Substitutions in a minibinder against an I36 peptidase inhibitor

The target is a protein of peptidase inhibitor family I36, from Actinomycetes.

Target sequence: MFTKTTKTMVAAAAMTFGLFGVTATPANAASGGGCYDHPNTDPCISLSGNFLYADFYQNKRPDASMSTAVLAIIKNGLTATSQSYDLTRTGRYGPISNNIATLPPSNGSAYARVRVYTNTGALHYEVRSPTQYW

Starting binder sequence: QLFSIDLKKYKKASKKEKKEIEKYYLNNQINYLYDNLDEVEKSIIKTKGKKVKNKKSKKKKFKKYIELTEEKEDIKQAIDYLKKELKKLEA

Predicted structure:
Amino acid sequence: MFTKTTKTMVAAAAMTFGLFGVTATPANAASGGGCYDHPNTDPCISLSGNFLYADFYQNKRPDASMSTAVLAIIKNGLTATSQSYDLTRTGRYGPISNNIATLPPSNGSAYARVRVYTNTGALHYEVRSPTQYW
Amino acid sequence: QLFSIDLKKYKKASKKEKKEIEKYYLNNQINYLYDNLDEVEKSIIKTKGKKVKNKKSKKKKFKKYIELTEEKEDIKQAIDYLKKELKKLEA
Repeated sequence: MFTKTTKTMVAAAAMTFGLFGVTATPANAASGGGCYDHPNTDPCISLSGNFLYADFYQNKRPDASMSTAVLAIIKNGLTATSQSYDLTRTGRYGPISNNIATLPPSNGSAYARVRVYTNTGALHYEVRSPTQYW
Repeated sequence: QLFSIDLKKYKKASKKEKKEIEKYYLNNQINYLYDNLDEVEKSIIKTKGKKVKNKKSKKKKFKKYIELTEEKEDIKQAIDYLKKELKKLEA
């Protein structure tokens, strides 16, 4: 199980787009989010307060084709937070979170993404949640 | 190391000046990401070519390979995104 993911330079780049919105941007009401129903893996995202929360539910019992999952929050098109999990059971994995409050505040969108890798490291499939807006 | 924008200077800038500051910043960020992509691709090659004999080291190698693959794809995603934003400014 990957317990500590290396923070990518991608997350730092994502912070730059808040700066281009330094002029006042009206706040939007939160909408969207939720879970995607998939035969193997249901990714989910929600926004509560200033925090995005993502998790996933593994529906199919893991085997050699479903060995490692990487759960990520993709915020404004970029990976904001990610965590790897050894797939050892059905049920819930996560949650992971990401703070949407940046200076200055801006509207945005995000989704949860799960990539599932085989026991040889090959990417087996990828699923994503509905998009969360704010 | 990321290039930062002087917010005080940016807020005072004219509409035309703001656009030029944004283009400069985006180009610098794109170049920085390309450099990081090159380093990650080198690390993938090194990890793939590393000989390991025991089960524990083999598992560690495969996990590192997945982590590097994820980082590579995340950097590519960021470059594509920044290029789209730059194209909007140049239109």

All structures and binding outcomes described here are computed, not measured.

Round 1 changes binder Asn36 to Phe, and the variant is predicted to match the incumbent, which is the starting design. Asn36, in the binder's second helix, rests against target Met9, whereas the phenyl ring lies against target Phe2 and Thr6. The binder shifts, bringing its Glu71 and Ile75 to target Thr6 but giving up contacts with target Leu19 and Phe20, among others. The gains and losses may cancel, and Asn36 stays.

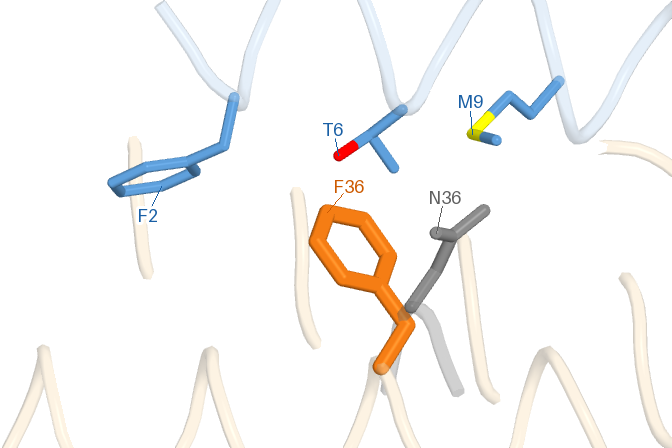
Binder Asn36 to Phe, with the old side chain in gray, the new one in orange and target Phe2, Thr6 and Met9 in blue. Dashes in these pictures mark polar contacts in a single prediction; only those that persist from model to model count as bonds in the text.

In round 2, binder Ile66 to Glu, modelled binding deteriorates sharply. Ile66, in the third helix, nestles among target Phe2, Thr68, Tyr117 and Gly121, and with glutamate there the binder has no reliable placement. A carboxylate would probably pay heavily for shedding water in this largely nonpolar patch. Ile66 is retained.

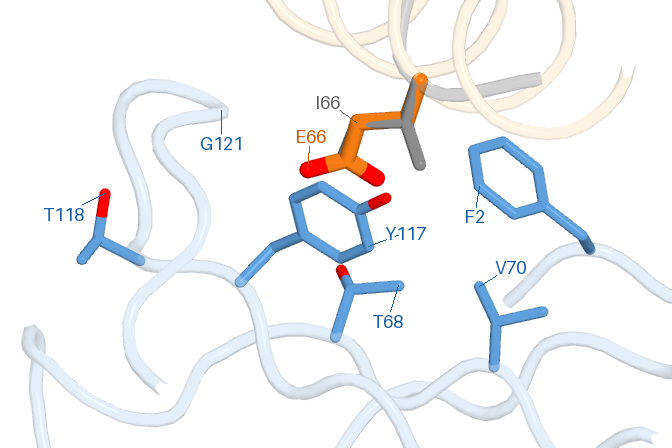
Binder Ile66 to Glu, laid onto the earlier pose, with target Phe2, Thr68, Tyr117 and Gly121.

After binder Leu82 to His, in round 3, predicted binding is about the same. Leu82, further along the third helix, has no consistent target contact, and histidine only grazes target Leu78. The pose adjusts, so that binder Asp74 gains a salt bridge to target Arg115 while binder Glu22 and Leu26 leave target Phe20. The rearrangement brings no net benefit, and Leu82 stays.

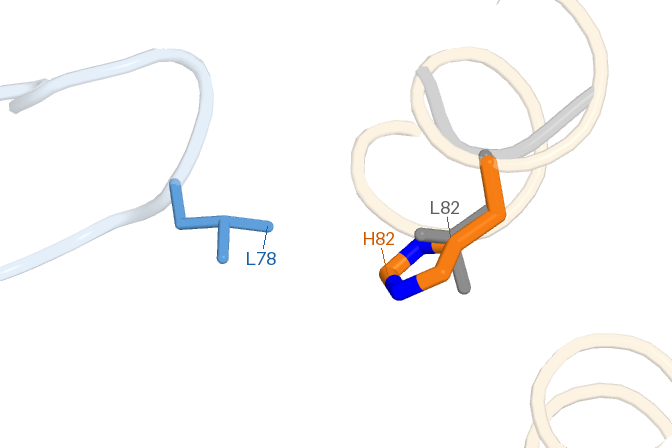
Binder Leu82 to His beside target Leu78, with the old binder laid onto the new pose.

Round 4 takes binder Glu70 to Lys, and predicted affinity is compromised. Glu70, one helical turn from Ile66, forms salt bridges with target Arg113 and Arg115, hydrogen bonds to target Tyr117, and lies against that ring and target Val70. The lysine variant cannot be placed with confidence. The likely cause is loss of the carboxylate, since an amine cannot pair with the arginines. Glu70 is kept.

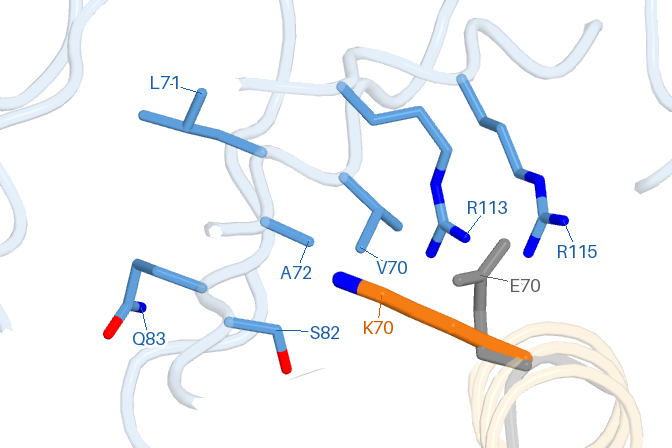
Binder Glu70 to Lys, laid onto the earlier pose, with target Val70, Arg113 and Arg115.

For round 5, consider binder Glu70 to Tyr. Relative to the incumbent, computed affinity is greatly lowered. Tyrosine can in principle stack on an arginine or offer a hydrogen bond, but no dependable pose emerges. A neutral ring apparently cannot replace the charge pairing with target Arg113 and Arg115, and the substitution is dropped.

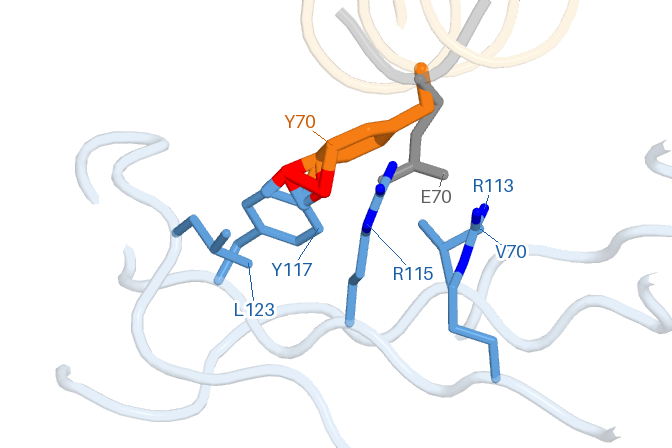
Binder Glu70 to Tyr, with target Val70, Arg113, Arg115 and Tyr117.

Round 6, binder Glu70 to Trp, moves predicted binding downward. The indole also lacks the charge that the target arginines seem to need, and the binder's position is again uncertain. Without a trustworthy structure, there is no telling why tryptophan and lysine cost less than tyrosine. The glutamate stays.

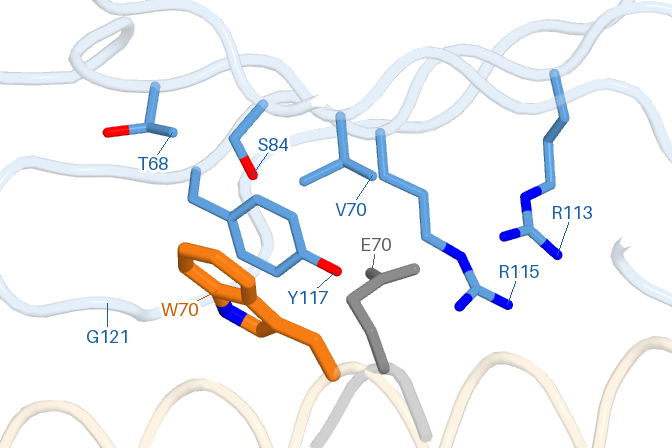
Binder Glu70 to Trp, with target Thr68, Val70, Arg113, Arg115 and Tyr117.

With binder Tyr10 to Phe, round 7 stands about level with the incumbent in the predictions. Tyr10, in the first helix, brushes target Leu19, Phe20 and Val22. Without its hydroxyl the ring settles against target Phe20, and binder Thr69 reaches target Tyr117, but binder Leu26 loses its own contact with Phe20. This looks like an even trade, and it is not carried forward.

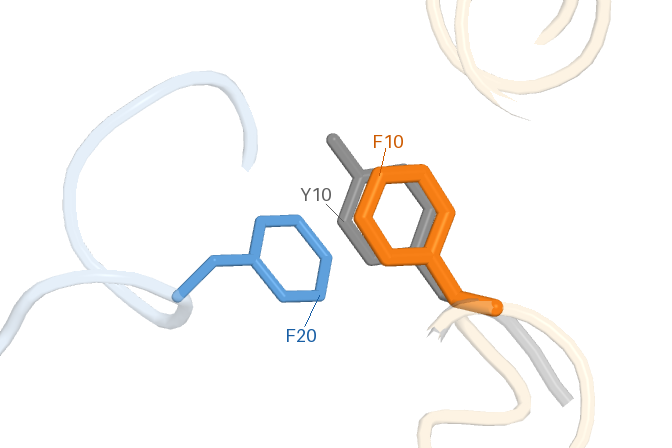
Binder Tyr10 to Phe beside target Phe20, with the old binder laid onto the new pose.

In round 8, binder Leu82 to Met, modelled binding holds steady. The longer, more flexible methionine reaches target Ala13, where leucine had no lasting partner. Touching a methyl group at the rim of the interface is presumably worth little, and the incumbent stands.

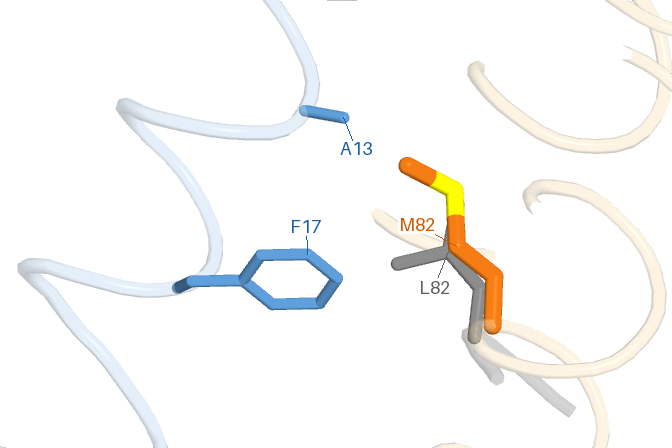
Binder Leu82 to Met, with target Ala13 and Phe17.

After binder Ile66 to Phe, in round 9, binding is predicted to be far weaker. The fit against target Phe2, Thr68, Tyr117 and Gly121 gives way to an ill-defined pose. Phenylalanine is amply hydrophobic, so this result and the glutamate one together suggest that the site selects for shape as well as nonpolar character. The compact, branched isoleucine is retained.

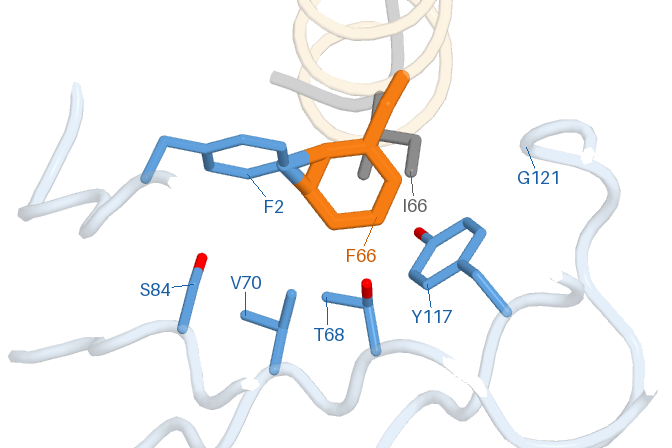
Binder Ile66 to Phe, with target Phe2, Thr68, Tyr117 and Gly121.

Round 10 takes binder Glu70 to Leu, and expected affinity is severely compromised. Leucine is close to glutamate in size and could plausibly cover target Val70, but it can make neither the salt bridges nor the hydrogen bond to target Tyr117. No convincing complex results. This points to the missing carboxylate, more than bulk, as the problem all four replacements share, and Glu70 remains.

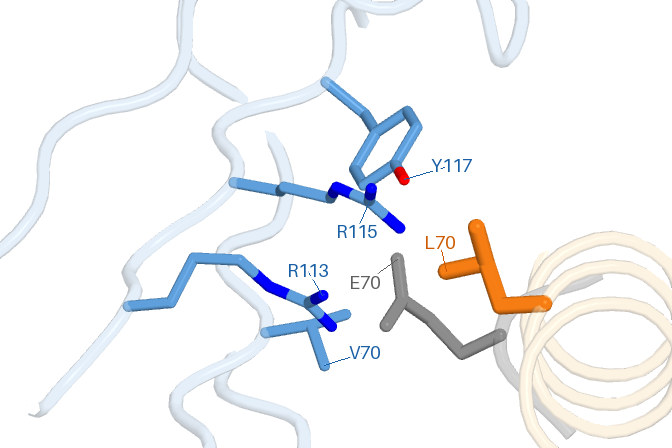
Binder Glu70 to Leu, with target Val70, Arg113, Arg115 and Tyr117.

For round 11, consider binder Ala78 to Leu. Predicted affinity is raised far above the incumbent's. The alanine, in the third helix, only skims target Leu78, and the new leucine lightly touches both that residue and target Ala13. The binder also resettles: its Lys63 lies against target Asp86, and its Glu67 meets target Ser84 and hydrogen bonds to it. In exchange, binder Glu70 no longer leans on the ring of target Tyr117, and binder Asp74 loses its salt bridge to target Arg113. The direct contacts seem too light to explain so large a gain, so the added nonpolar bulk may work by reseating the helix. This variant becomes the incumbent.

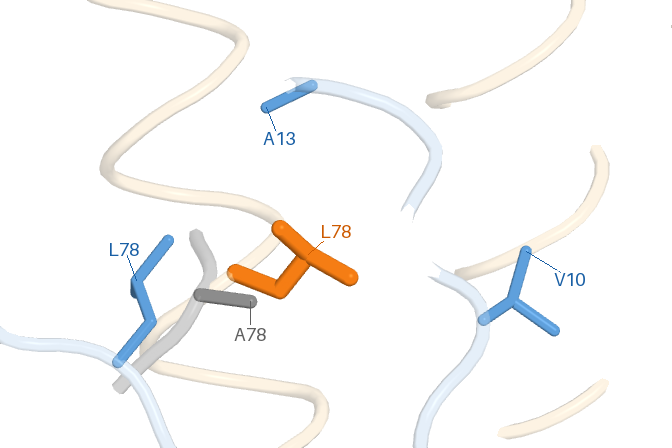
Binder Ala78 to Leu, with target Val10, Ala13 and Leu78.

Round 12, binder Phe62 to Ile, moves predicted binding upward. Phe62, a turn before Ile66, contacts Thr120 in a target loop. Isoleucine keeps that contact and adds the neighbouring Asn119, perhaps because a smaller, branched side chain follows the loop more closely than a flat ring does. The new incumbent carries both Ile62 and Leu78.

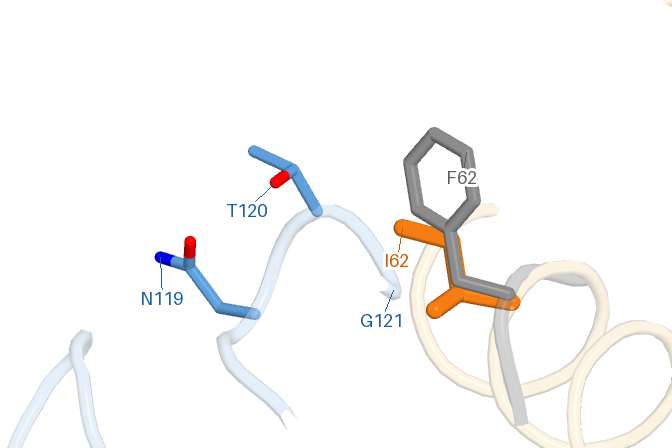
Binder Phe62 to Ile, with target Asn119, Thr120 and Gly121.

With binder Glu71 to Pro, round 13 is predicted to underperform the incumbent by a wide margin. In the current pose Glu71 makes only glancing contact with target Lys7 and Met9. Proline has no persistent partner, the pose moves, and binder Ile66 parts from target Gly121. Because proline lacks an amide hydrogen, it probably distorts the helix right beside Glu70, which would matter more than the lost side chain. The substitution is discarded.

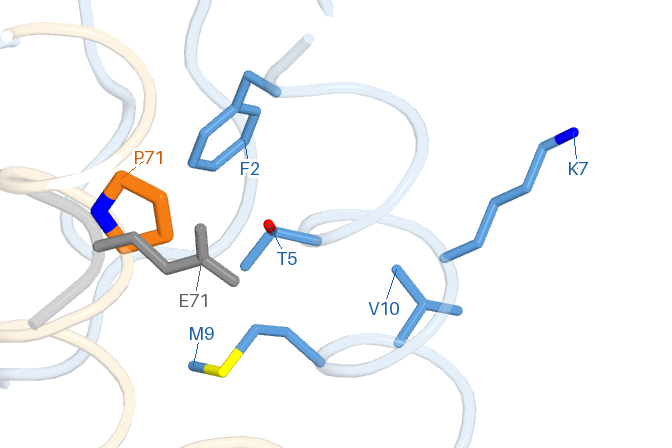
Binder Glu71 to Pro, with target Phe2, Thr5, Lys7, Met9 and Val10.

In round 14, binder Glu71 to Tyr, computed binding holds steady. The ring lies against target Phe2 and Lys7, a fuller contact than glutamate makes, yet with no evident reward. The position seems not to need its charge, which supports a backbone explanation for the proline result. Glu71 stays.

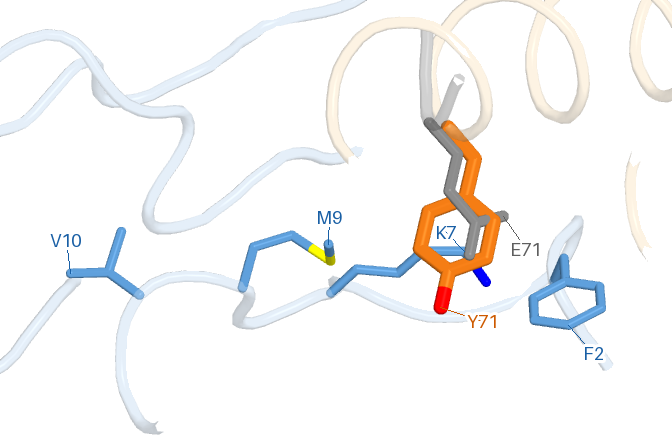
Binder Glu71 to Tyr, with target Phe2, Lys7, Met9 and Val10.

After binder Lys56 to Leu, in round 15, binding is expected to be about the same. The position lies early in the third helix, and neither side chain engages the target consistently. That probably explains why removing the charge matters so little, and Lys56 is kept.

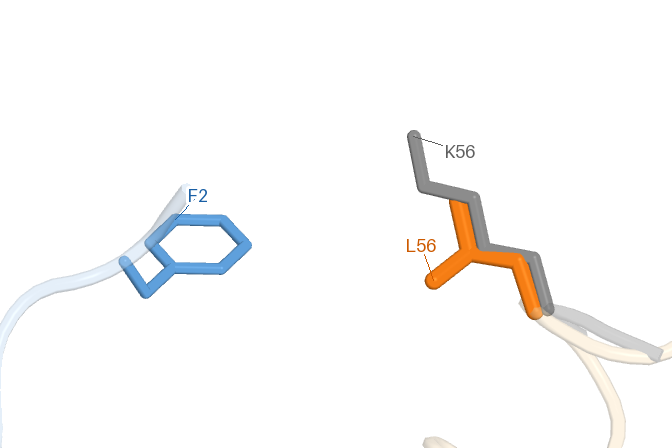
Binder Lys56 to Leu, with target Phe2.

Round 16 takes binder Leu78 to Val, and predicted affinity is essentially unaltered. In the incumbent the leucine now sits against target Ala13, whereas valine just brushes target Met9 and Leu78. The Ala13 contact therefore seems dispensable, and the advantage over alanine may come simply from a larger aliphatic group. The binder keeps its leucine.

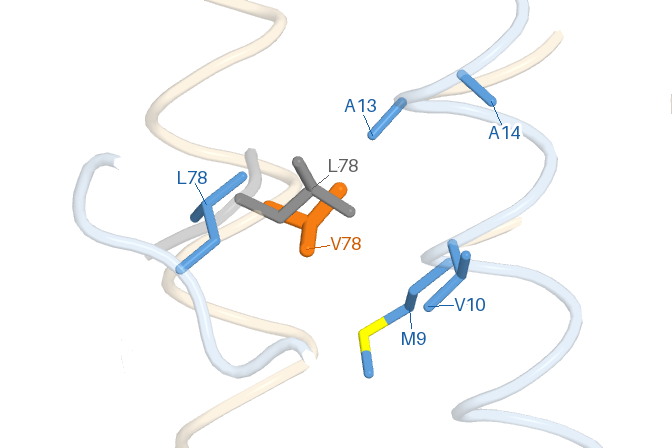
Binder Leu78 to Val, with target Met9, Ala13 and Leu78.

The best design overall is the one from round 12, which combines Phe62 to Ile with Ala78 to Leu. It is predicted to bind far better than the starting design, and its interface is modelled with confidence.

Final binder sequence: QLFSIDLKKYKKASKKEKKEIEKYYLNNQINYLYDNLDEVEKSIIKTKGKKVKNKKSKKKKIKKYIELTEEKEDIKQLIDYLKKELKKLEA

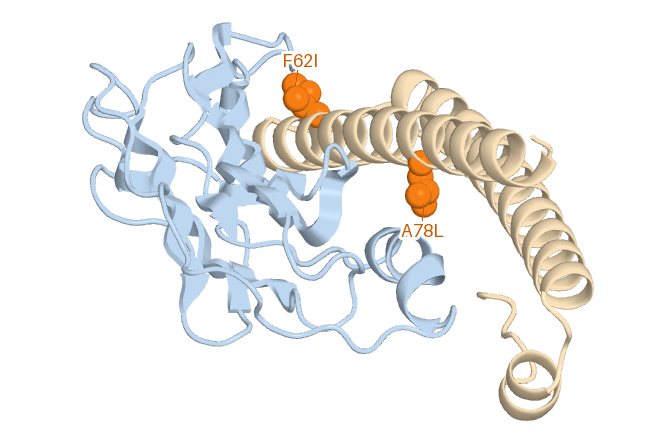
The whole final complex, with the target in pale blue, the binder in pale orange and the substituted side chains, Ile62 and Leu78, as orange spheres.

For this target, the predictions favor a long helix with an acidic centre flanked by aliphatic side chains. Binder position 70 wants glutamate, to pair with target Arg113 and Arg115 and hydrogen bond to target Tyr117. On one side, binder position 66 favors isoleucine against target Thr68, Tyr117 and Gly121, and position 62 prefers isoleucine to phenylalanine at target Asn119 and Thr120. On the other, binder position 78 favors something larger than alanine, with leucine and valine about equal.

Other contacts support this core in the model, although no substitution tests them directly. Binder Lys63 and Glu73 form salt bridges with target Asp86 and Arg115, respectively, and binder Glu67 and Asp74 hydrogen bond to target Ser84 and Thr79. Binder Tyr81 covers target Phe17 and Leu78, while binder Leu2, Tyr25 and Glu22 meet the target helix at Ala12, Thr16 and Phe20.

The predictions argue against removing the binder's carboxylate at 70, putting an acid or a bulky ring at 66, or interrupting the helix with proline at 71. The other changes tried, at binder positions 10, 36, 56, 71 and 82, make little predicted difference even where they add a contact.